Student: The target is a DUF1508 domain-containing protein from Bacillales: MEGNIQVNGKHYQCECTYDGDSQYNVQVRNGKNVVANYKISAGSEGEVLESAQAHFAADVELGNVKG

The starting binder is an antibody Fv: VH: EVQLVESGGGLVQPGGSLRLSCAASGFTLDNIWINWVRQAPGKGLEWVGEIRGFKGIVTTHYAESVKGRFTISRDDSKNSLYLQMNSLKTEDTAVYYCARVPVKYFGVPLYDPKDAPWGQGTTVTVSS VL: DIVMTQTPLSLSVTPGQPASISCKSSQSDVDDDGDMSLNWVLQKPGQSPQRLIYEVSNRASGVPDRFSGSGSGTDFTLKISRVEAEDVGVYYCMQDYFYTTFGQGTKLEIK

Predicted structure:
Amino acid sequence: MEGNIQVNGKHYQCECTYDGDSQYNVQVRNGKNVVANYKISAGSEGEVLESAQAHFAADVELGNVKG
Amino acid sequence: EVQLVESGGGLVQPGGSLRLSCAASGFTLDNIWINWVRQAPGKGLEWVGEIRGFKGIVTTHYAESVKGRFTISRDDSKNSLYLQMNSLKTEDTAVYYCARVPVKYFGVPLYDPKDAPWGQGTTVTVSS
Amino acid sequence: DIVMTQTPLSLSVTPGQPASISCKSSQSDVDDDGDMSLNWVLQKPGQSPQRLIYEVSNRASGVPDRFSGSGSGTDFTLKISRVEAEDVGVYYCMQDYFYTTFGQGTKLEIK
């Protein structure tokens, strides 16, 4: 499943893969480059993207995003 | 030495199927990003699709012109990638290449960006 | 969809003279630090493509220093400071930032 998230007016691609037991692996990309990777517990794909946006926005705010 | 070698090309009738191989040497397919690219006779280069792999997660993407007809897969035991081509059309006549994409993960190159091998190509002819 | 547009599509050059090829992308996918995956690829007659330039201006392994790339935003240029007979072929600009797309190609010939 692919989705998009937006932080500070910039769009990032998210590639979400179900990993069993309501766990998702979420890879955040800036174009082709991977800038974050999260393991997220969620009940639906919509919840996964919402959680990924929250995590990534926090990482951007803290200066933890490289690439 | 890092190499990619394509094989499996040939002559096939419209509506037929063919499977191309891309054998990798000098690197493993655990963490990969490989394009399939084609070139019709006398024409330019055209992206066909890609396969990405990282930490056991594998994803693929395709050009609209081949989506639903072509499938990229890999076999780690043979260190090889495959392009399964179904419902072939005369427009699919081309030389097919595989090529490694330089990419960064967390700001660090996954591969040496100075080494981006292309294979030698394998020819597919779709003709009645 | 990123469209790459090359000019000129054909170029005849006297040996020893410079050559310049332009590439324009339909959109800039550059973040604030300017990273665009713009590449130049050469296909010599009868050979498979090979990458000359990656990340706008970096030469790939084995590429002579007479080849240089430059540009930013949507406008990119490949220059050959002194064309040699071995430089004959078709030059493609290629972006691999969002999937992969190629320019139409520029055929370089010796006059």

How does it sit on the target?

Tutor: It has no reliable pose. All structures and binding effects here are computed predictions, not experimental findings. H: and L: mark the binder's heavy and light chains, each numbered sequentially; target residues have no prefix.

Student: Then H:F106 has no dependable contacts. Summarise the binding consequence of H:F106Q, in CDR-H3.

Tutor: Greatly enhanced predicted binding, making this the incumbent, the design to build on. Its backbone hydrogen-bonds to N33 and V34, while the glutamine bonds to V35's backbone and rests against V35 and K66. A polar side chain probably helps the loop settle along this strand.

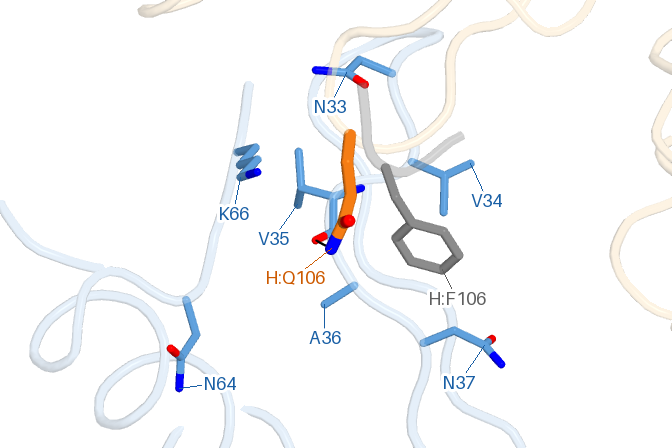
H:F106Q near N33, V34, V35 and K66, with the old side chain gray, the new one orange and target residues blue. These views use one predicted model apiece and draw its polar contacts as dashes; the text goes by what most predictions agree on, which may be fewer bonds.

Student: Nearby H:P109 makes no lasting target contact. What's the effect of H:P109Y?

Tutor: Negative, and strongly so in the prediction. The pose becomes uncertain again, perhaps because proline's rigidity holds the loop in shape.

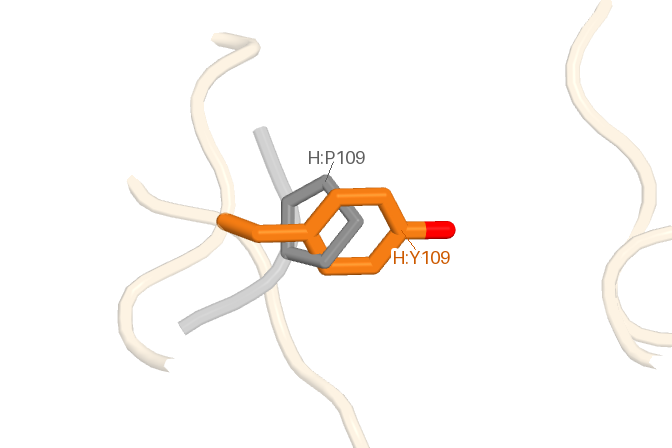
H:P109Y, with no target residue close enough to show.

Student: In CDR-H2, H:F54 touches V34 and N37; in CDR-L3, L:D96 touches K32 and bonds to it through its own backbone. Does H:F54L/L:D96E reduce binding?

Tutor: No, predicted binding increases, and both changes join the incumbent. Leucine lies against Q27 and V34, while glutamate keeps the K32 contacts. Leucine may fit the strand surface better, but neither change can be credited alone.

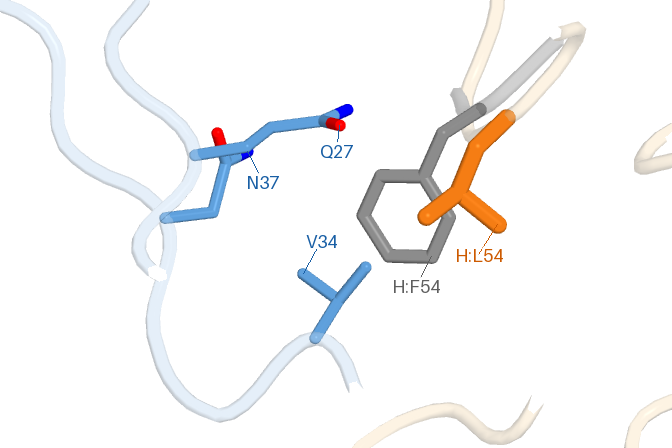
H:F54L beside Q27, V34 and N37.

Student: H:Q106 now makes backbone bonds to N33 and V34 and touches V35 and K66. Would H:Q106L outcompete the incumbent?

Tutor: No, it is predicted to lose. Leucine keeps the V34 bond and touches V34, V35 and A36, but gives up N33 and K66. Extra hydrophobic contact apparently cannot replace glutamine's fit in these partly polar surroundings.

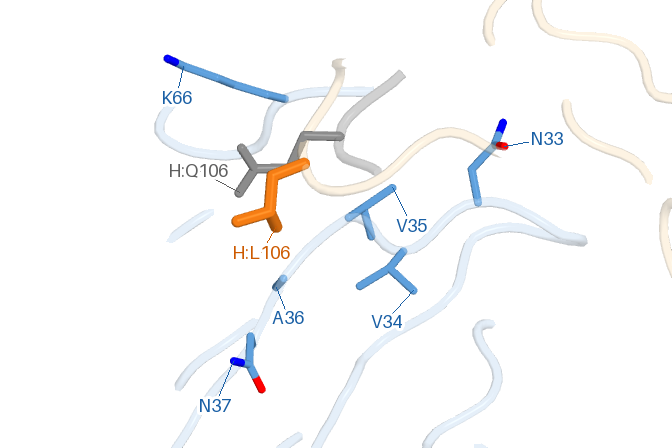
H:Q106L along N33 to N37, with K66.

Student: In CDR-H3, H:V101 touches K32, and H:G107's backbone bonds to N33. How does binding shift, if at all, with H:V101D/H:G107E?

Tutor: It shifts sharply downward in the model. Aspartate gains a salt bridge to K32 and glutamate a hydrogen bond to N33, but L:E96 loses its K32 bond. Stripping water from two charges, or losing glycine's flexibility, may outweigh the gains.

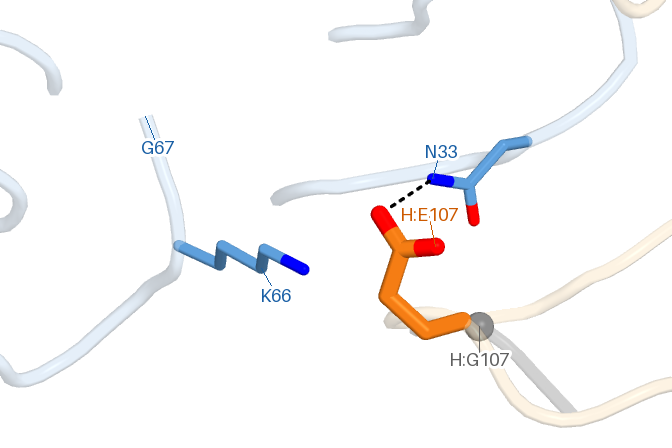
H:G107E near N33, K66 and G67.

Student: Would H:Q106F, restoring phenylalanine where glutamine meets N33, V34, V35 and K66, strengthen the grip?

Tutor: No, it greatly weakens the predicted grip. Like leucine, phenylalanine keeps the V34 bond and touches V35 and A36 while losing N33 and K66. Both hydrophobic residues seem ill suited, the bulky ring more so.

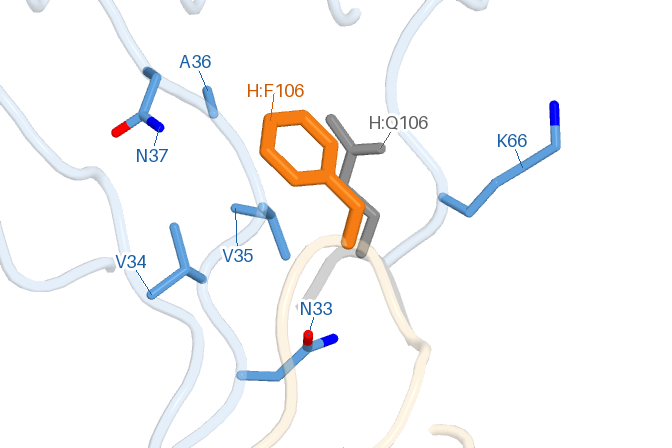
H:Q106F along N33 to N37, with K66.

Student: H:L54 rests against Q27 and V34. Summarise the consequence of H:L54Q.

Tutor: Reduced predicted binding. Glutamine finds no stable contact, suggesting that the surface by V34 prefers a nonpolar partner.

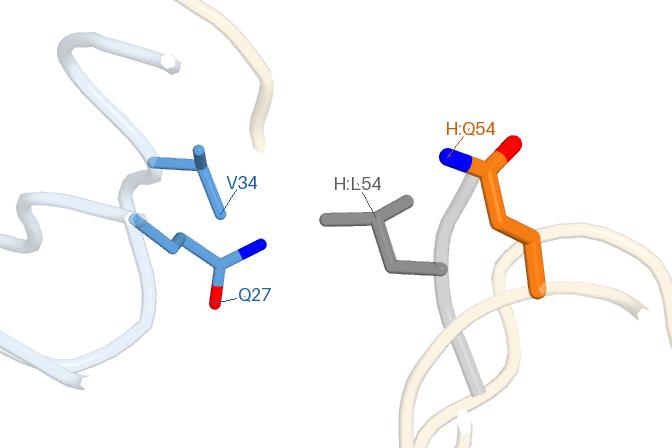
H:L54Q beside Q27 and V34.

Student: In CDR-L1, L:D32 touches K10 and hydrogen-bonds to H11's backbone. What does L:D32Q do?

Tutor: Negative, by a large computed margin. Glutamine still touches K10 but loses the H11 bond. A short carboxylate probably suits a backbone amide next to a lysine better than a longer, neutral group does.

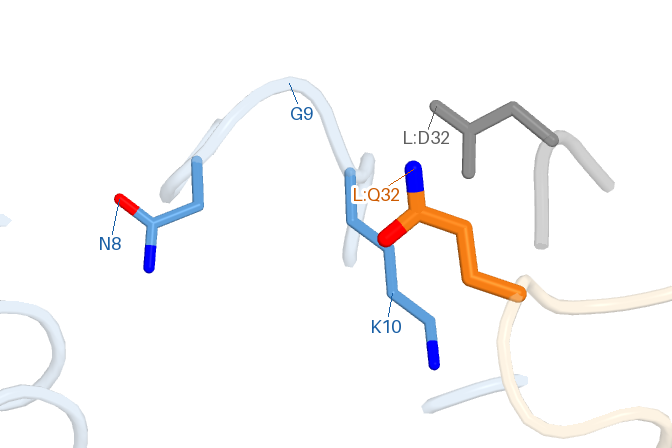
L:D32Q near N8, G9 and K10, with the old binder overlaid on the new pose.

Student: In CDR-L3, L:Y97 hydrogen-bonds to Q13 and N30 and lies against both and G31. Would L:Y97F outcompete the incumbent?

Tutor: No, it would be expected to lose. The ring still meets Q13 and G31, but both hydrogen bonds vanish. Since only the hydroxyl is removed, those bonds likely matter.

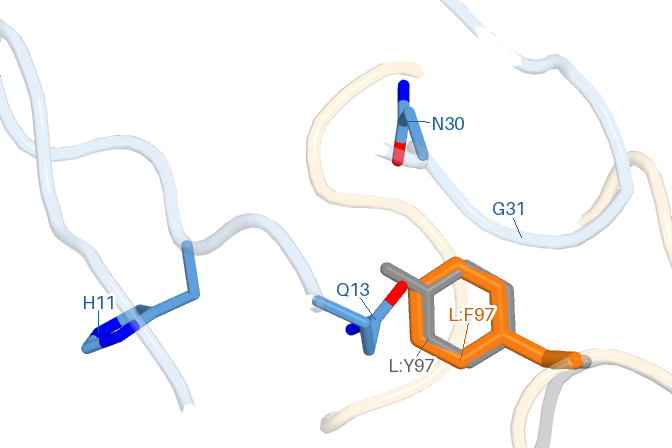
L:Y97F among H11, Q13, N30 and G31.

Student: H:Q106L/L:D32S alters both the glutamine by N33 to V35 and K66, and the aspartate by K10 and H11. Can you tell me how binding shifts?

Tutor: Downward, as modelled. Leucine again loses N33 and K66, and serine only grazes K10. H:Q106L is unfavorable alone, so serine's own effect is unclear.

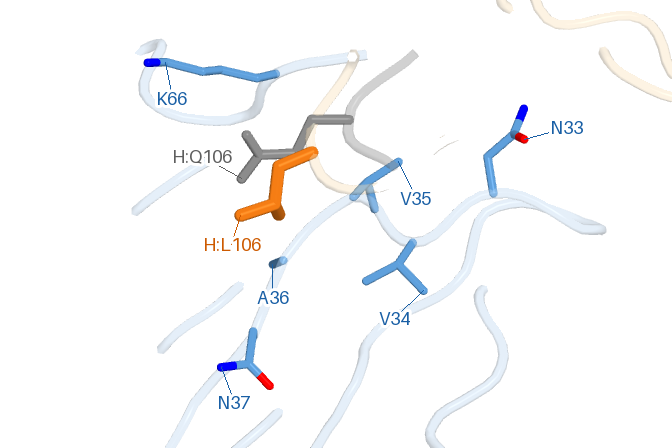
H:Q106L in the paired variant, near N33 to N37 and K66.

Student: Would L:D32T alone, at that contact with K10 and H11, strengthen the grip?

Tutor: No, the predicted grip weakens. Threonine loses both contacts and merely brushes N30. Its hydroxyl appears a poor substitute for the carboxylate.

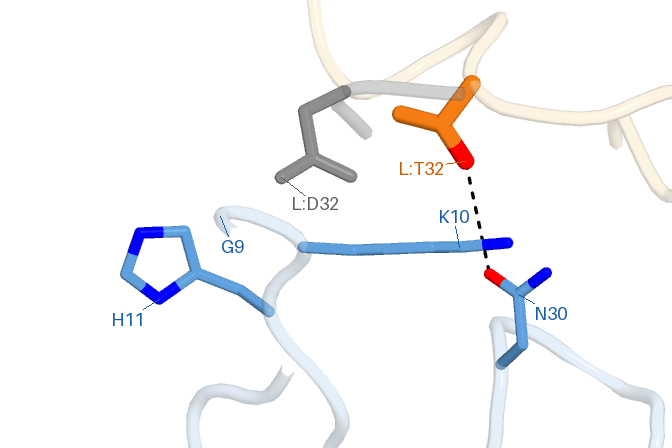
L:D32T near G9, K10, H11 and N30.

Student: L:D32 meets K10 and H11, and L:Y97 meets Q13, N30 and G31. Summarise the consequence of L:D32A/L:Y97N.

Tutor: Reduced binding is predicted. Alanine touches K10 and Y12 and its backbone bonds to N30, but the H11 bond is gone. Asparagine scarcely reaches R29 and G31. Either shortening could be responsible.

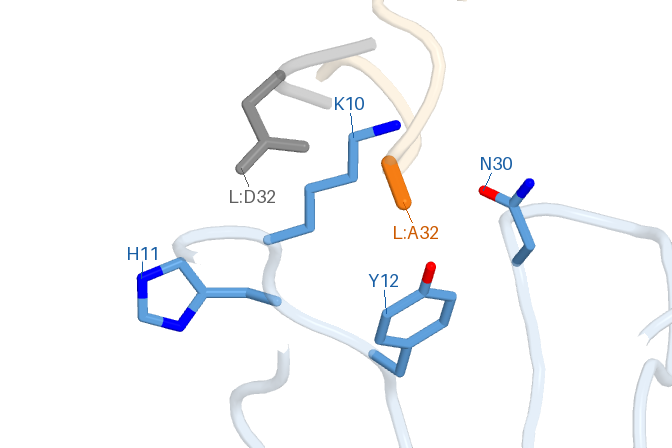
L:D32A near K10, H11, Y12 and N30, with the old binder overlaid on the new pose.

Student: H:V103 only skims K32, while L:D33 touches K10 and hydrogen-bonds to N30. What's the effect of H:V103A/L:D33S, briefly?

Tutor: Negative, by prediction. Alanine still skims K32, while serine loses K10 and hardly meets N30. The salt bridge from H:R52 to E2 also goes. The local losses point toward L:D33S, though no variant isolates it.

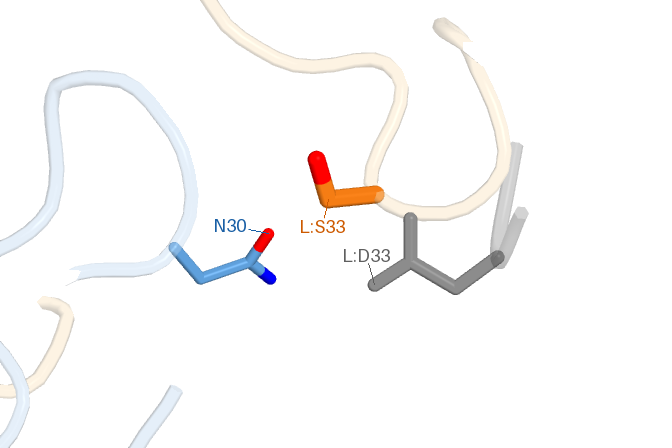
L:D33S near N30, with the old binder overlaid on the new pose.

Student: Does L:D32W, putting a large ring where aspartate meets K10 and H11, reduce binding?

Tutor: Yes, it reduces modelled binding. Tryptophan holds no steady contact, and a new salt bridge from H:E50 to K32 apparently doesn't compensate. Like the other replacements here, it forfeits the negative charge and the H11 bond.

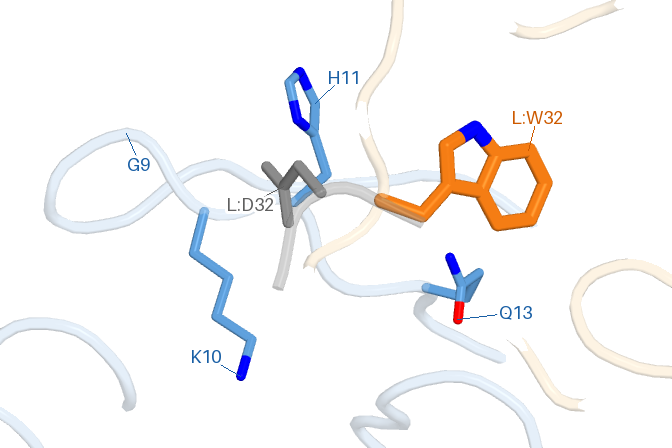
L:D32W near G9, K10, H11 and Q13.

Student: Would L:Y97K, replacing the tyrosine against Q13, N30 and G31, outcompete the incumbent?

Tutor: No, it is predicted to lose heavily. Lysine keeps only G31, and heavy-chain bonds to E2 and E15 disappear. Losing the ring and hydroxyl while adding positive charge may unsettle the wider interface.

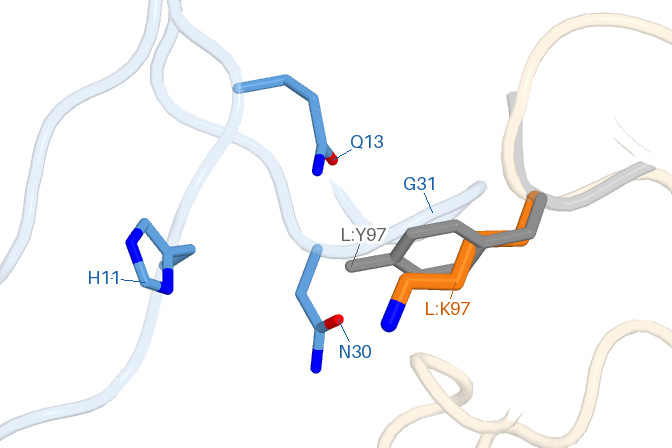
L:Y97K among H11, Q13, N30 and G31.

Student: In CDR-H2, H:I57 touches T17 and N25. How does binding shift, if at all, with H:I57M?

Tutor: It shifts upward in the prediction, and this variant becomes the incumbent. Methionine keeps both contacts and adds E15, C16 and Q27. Its longer, flexible side chain probably spreads across the neighboring strands better than branched isoleucine.

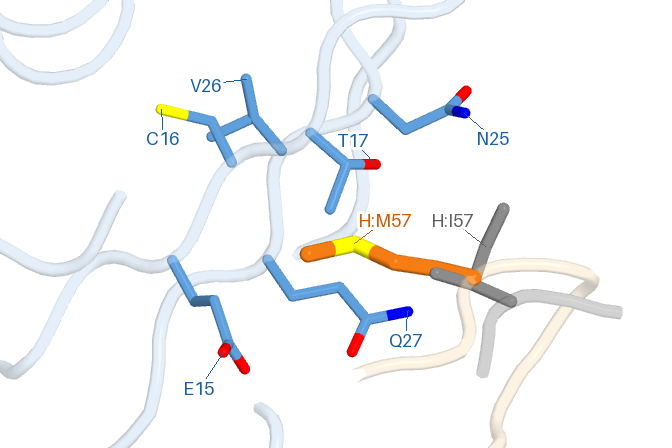
H:I57M beside E15 to T17 and N25 to Q27.

Student: Nearby H:T59 touches E15 and hydrogen-bonds to it. Would H:T59R strengthen the grip?

Tutor: No, the computed grip is much weaker. Arginine leaves E15, bonds to C16's backbone and forms a salt bridge with E2, while H:R52 loses its own. It seems to take a neighbor's partner at the cost of a useful bond.

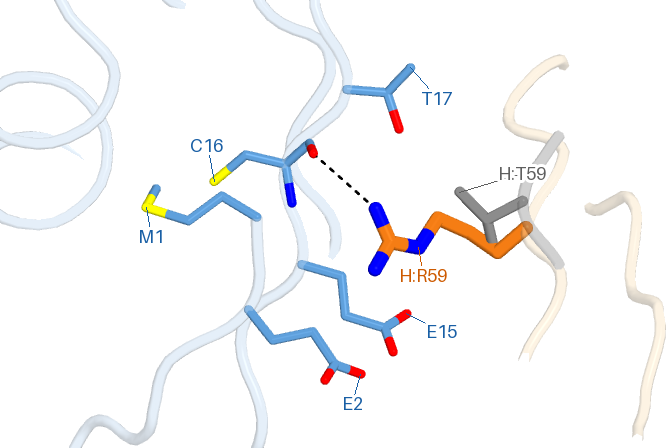
H:T59R near E2, E15, C16 and T17.

Student: Which design comes out best overall?

Tutor: The one carrying H:F54L/H:I57M/H:F106Q/L:D96E, with a confidently modelled interface and far better predicted binding than the start: VH: EVQLVESGGGLVQPGGSLRLSCAASGFTLDNIWINWVRQAPGKGLEWVGEIRGLKGMVTTHYAESVKGRFTISRDDSKNSLYLQMNSLKTEDTAVYYCARVPVKYQGVPLYDPKDAPWGQGTTVTVSS VL: DIVMTQTPLSLSVTPGQPASISCKSSQSDVDDDGDMSLNWVLQKPGQSPQRLIYEVSNRASGVPDRFSGSGSGTDFTLKISRVEAEDVGVYYCMQEYFYTTFGQGTKLEIK

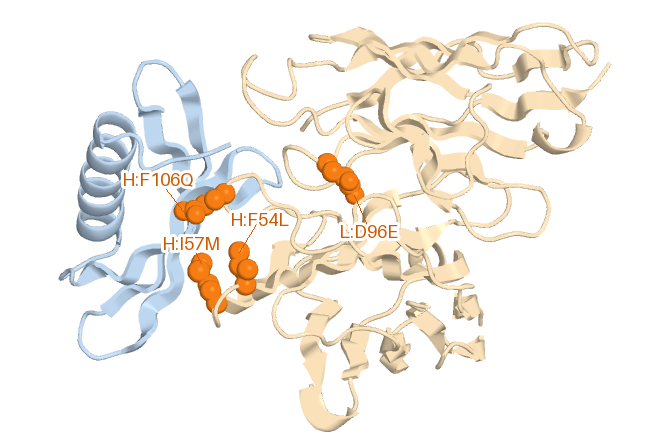
The final complex, with the target pale blue, the binder pale orange and side chains that differ from the start as orange spheres.

Student: So what does this target want from a binder?

Tutor: The predictions favor a CDR-H3 that runs along K32 to V34, making backbone bonds through H:K104, H:Q106 and H:G107, with polar glutamine at H:106. In CDR-H2 they favor nonpolar leucine at H:54, flexible methionine at H:57 and short threonine at H:59, leaving H:R52 to pair with E2 and E15.

On the light chain they favor tyrosine at L:97, with both ring and hydroxyl, and an acidic CDR-L1 facing K10. Aspartate is the preferred residue among those tried at L:32, although in the final model L:D31 and L:D33 make that loop's contacts, so its role may be partly indirect.

They disfavor hydrophobic residues at H:106, tyrosine in place of H:P109, and added charges whose new salt bridges come at the expense of existing bonds.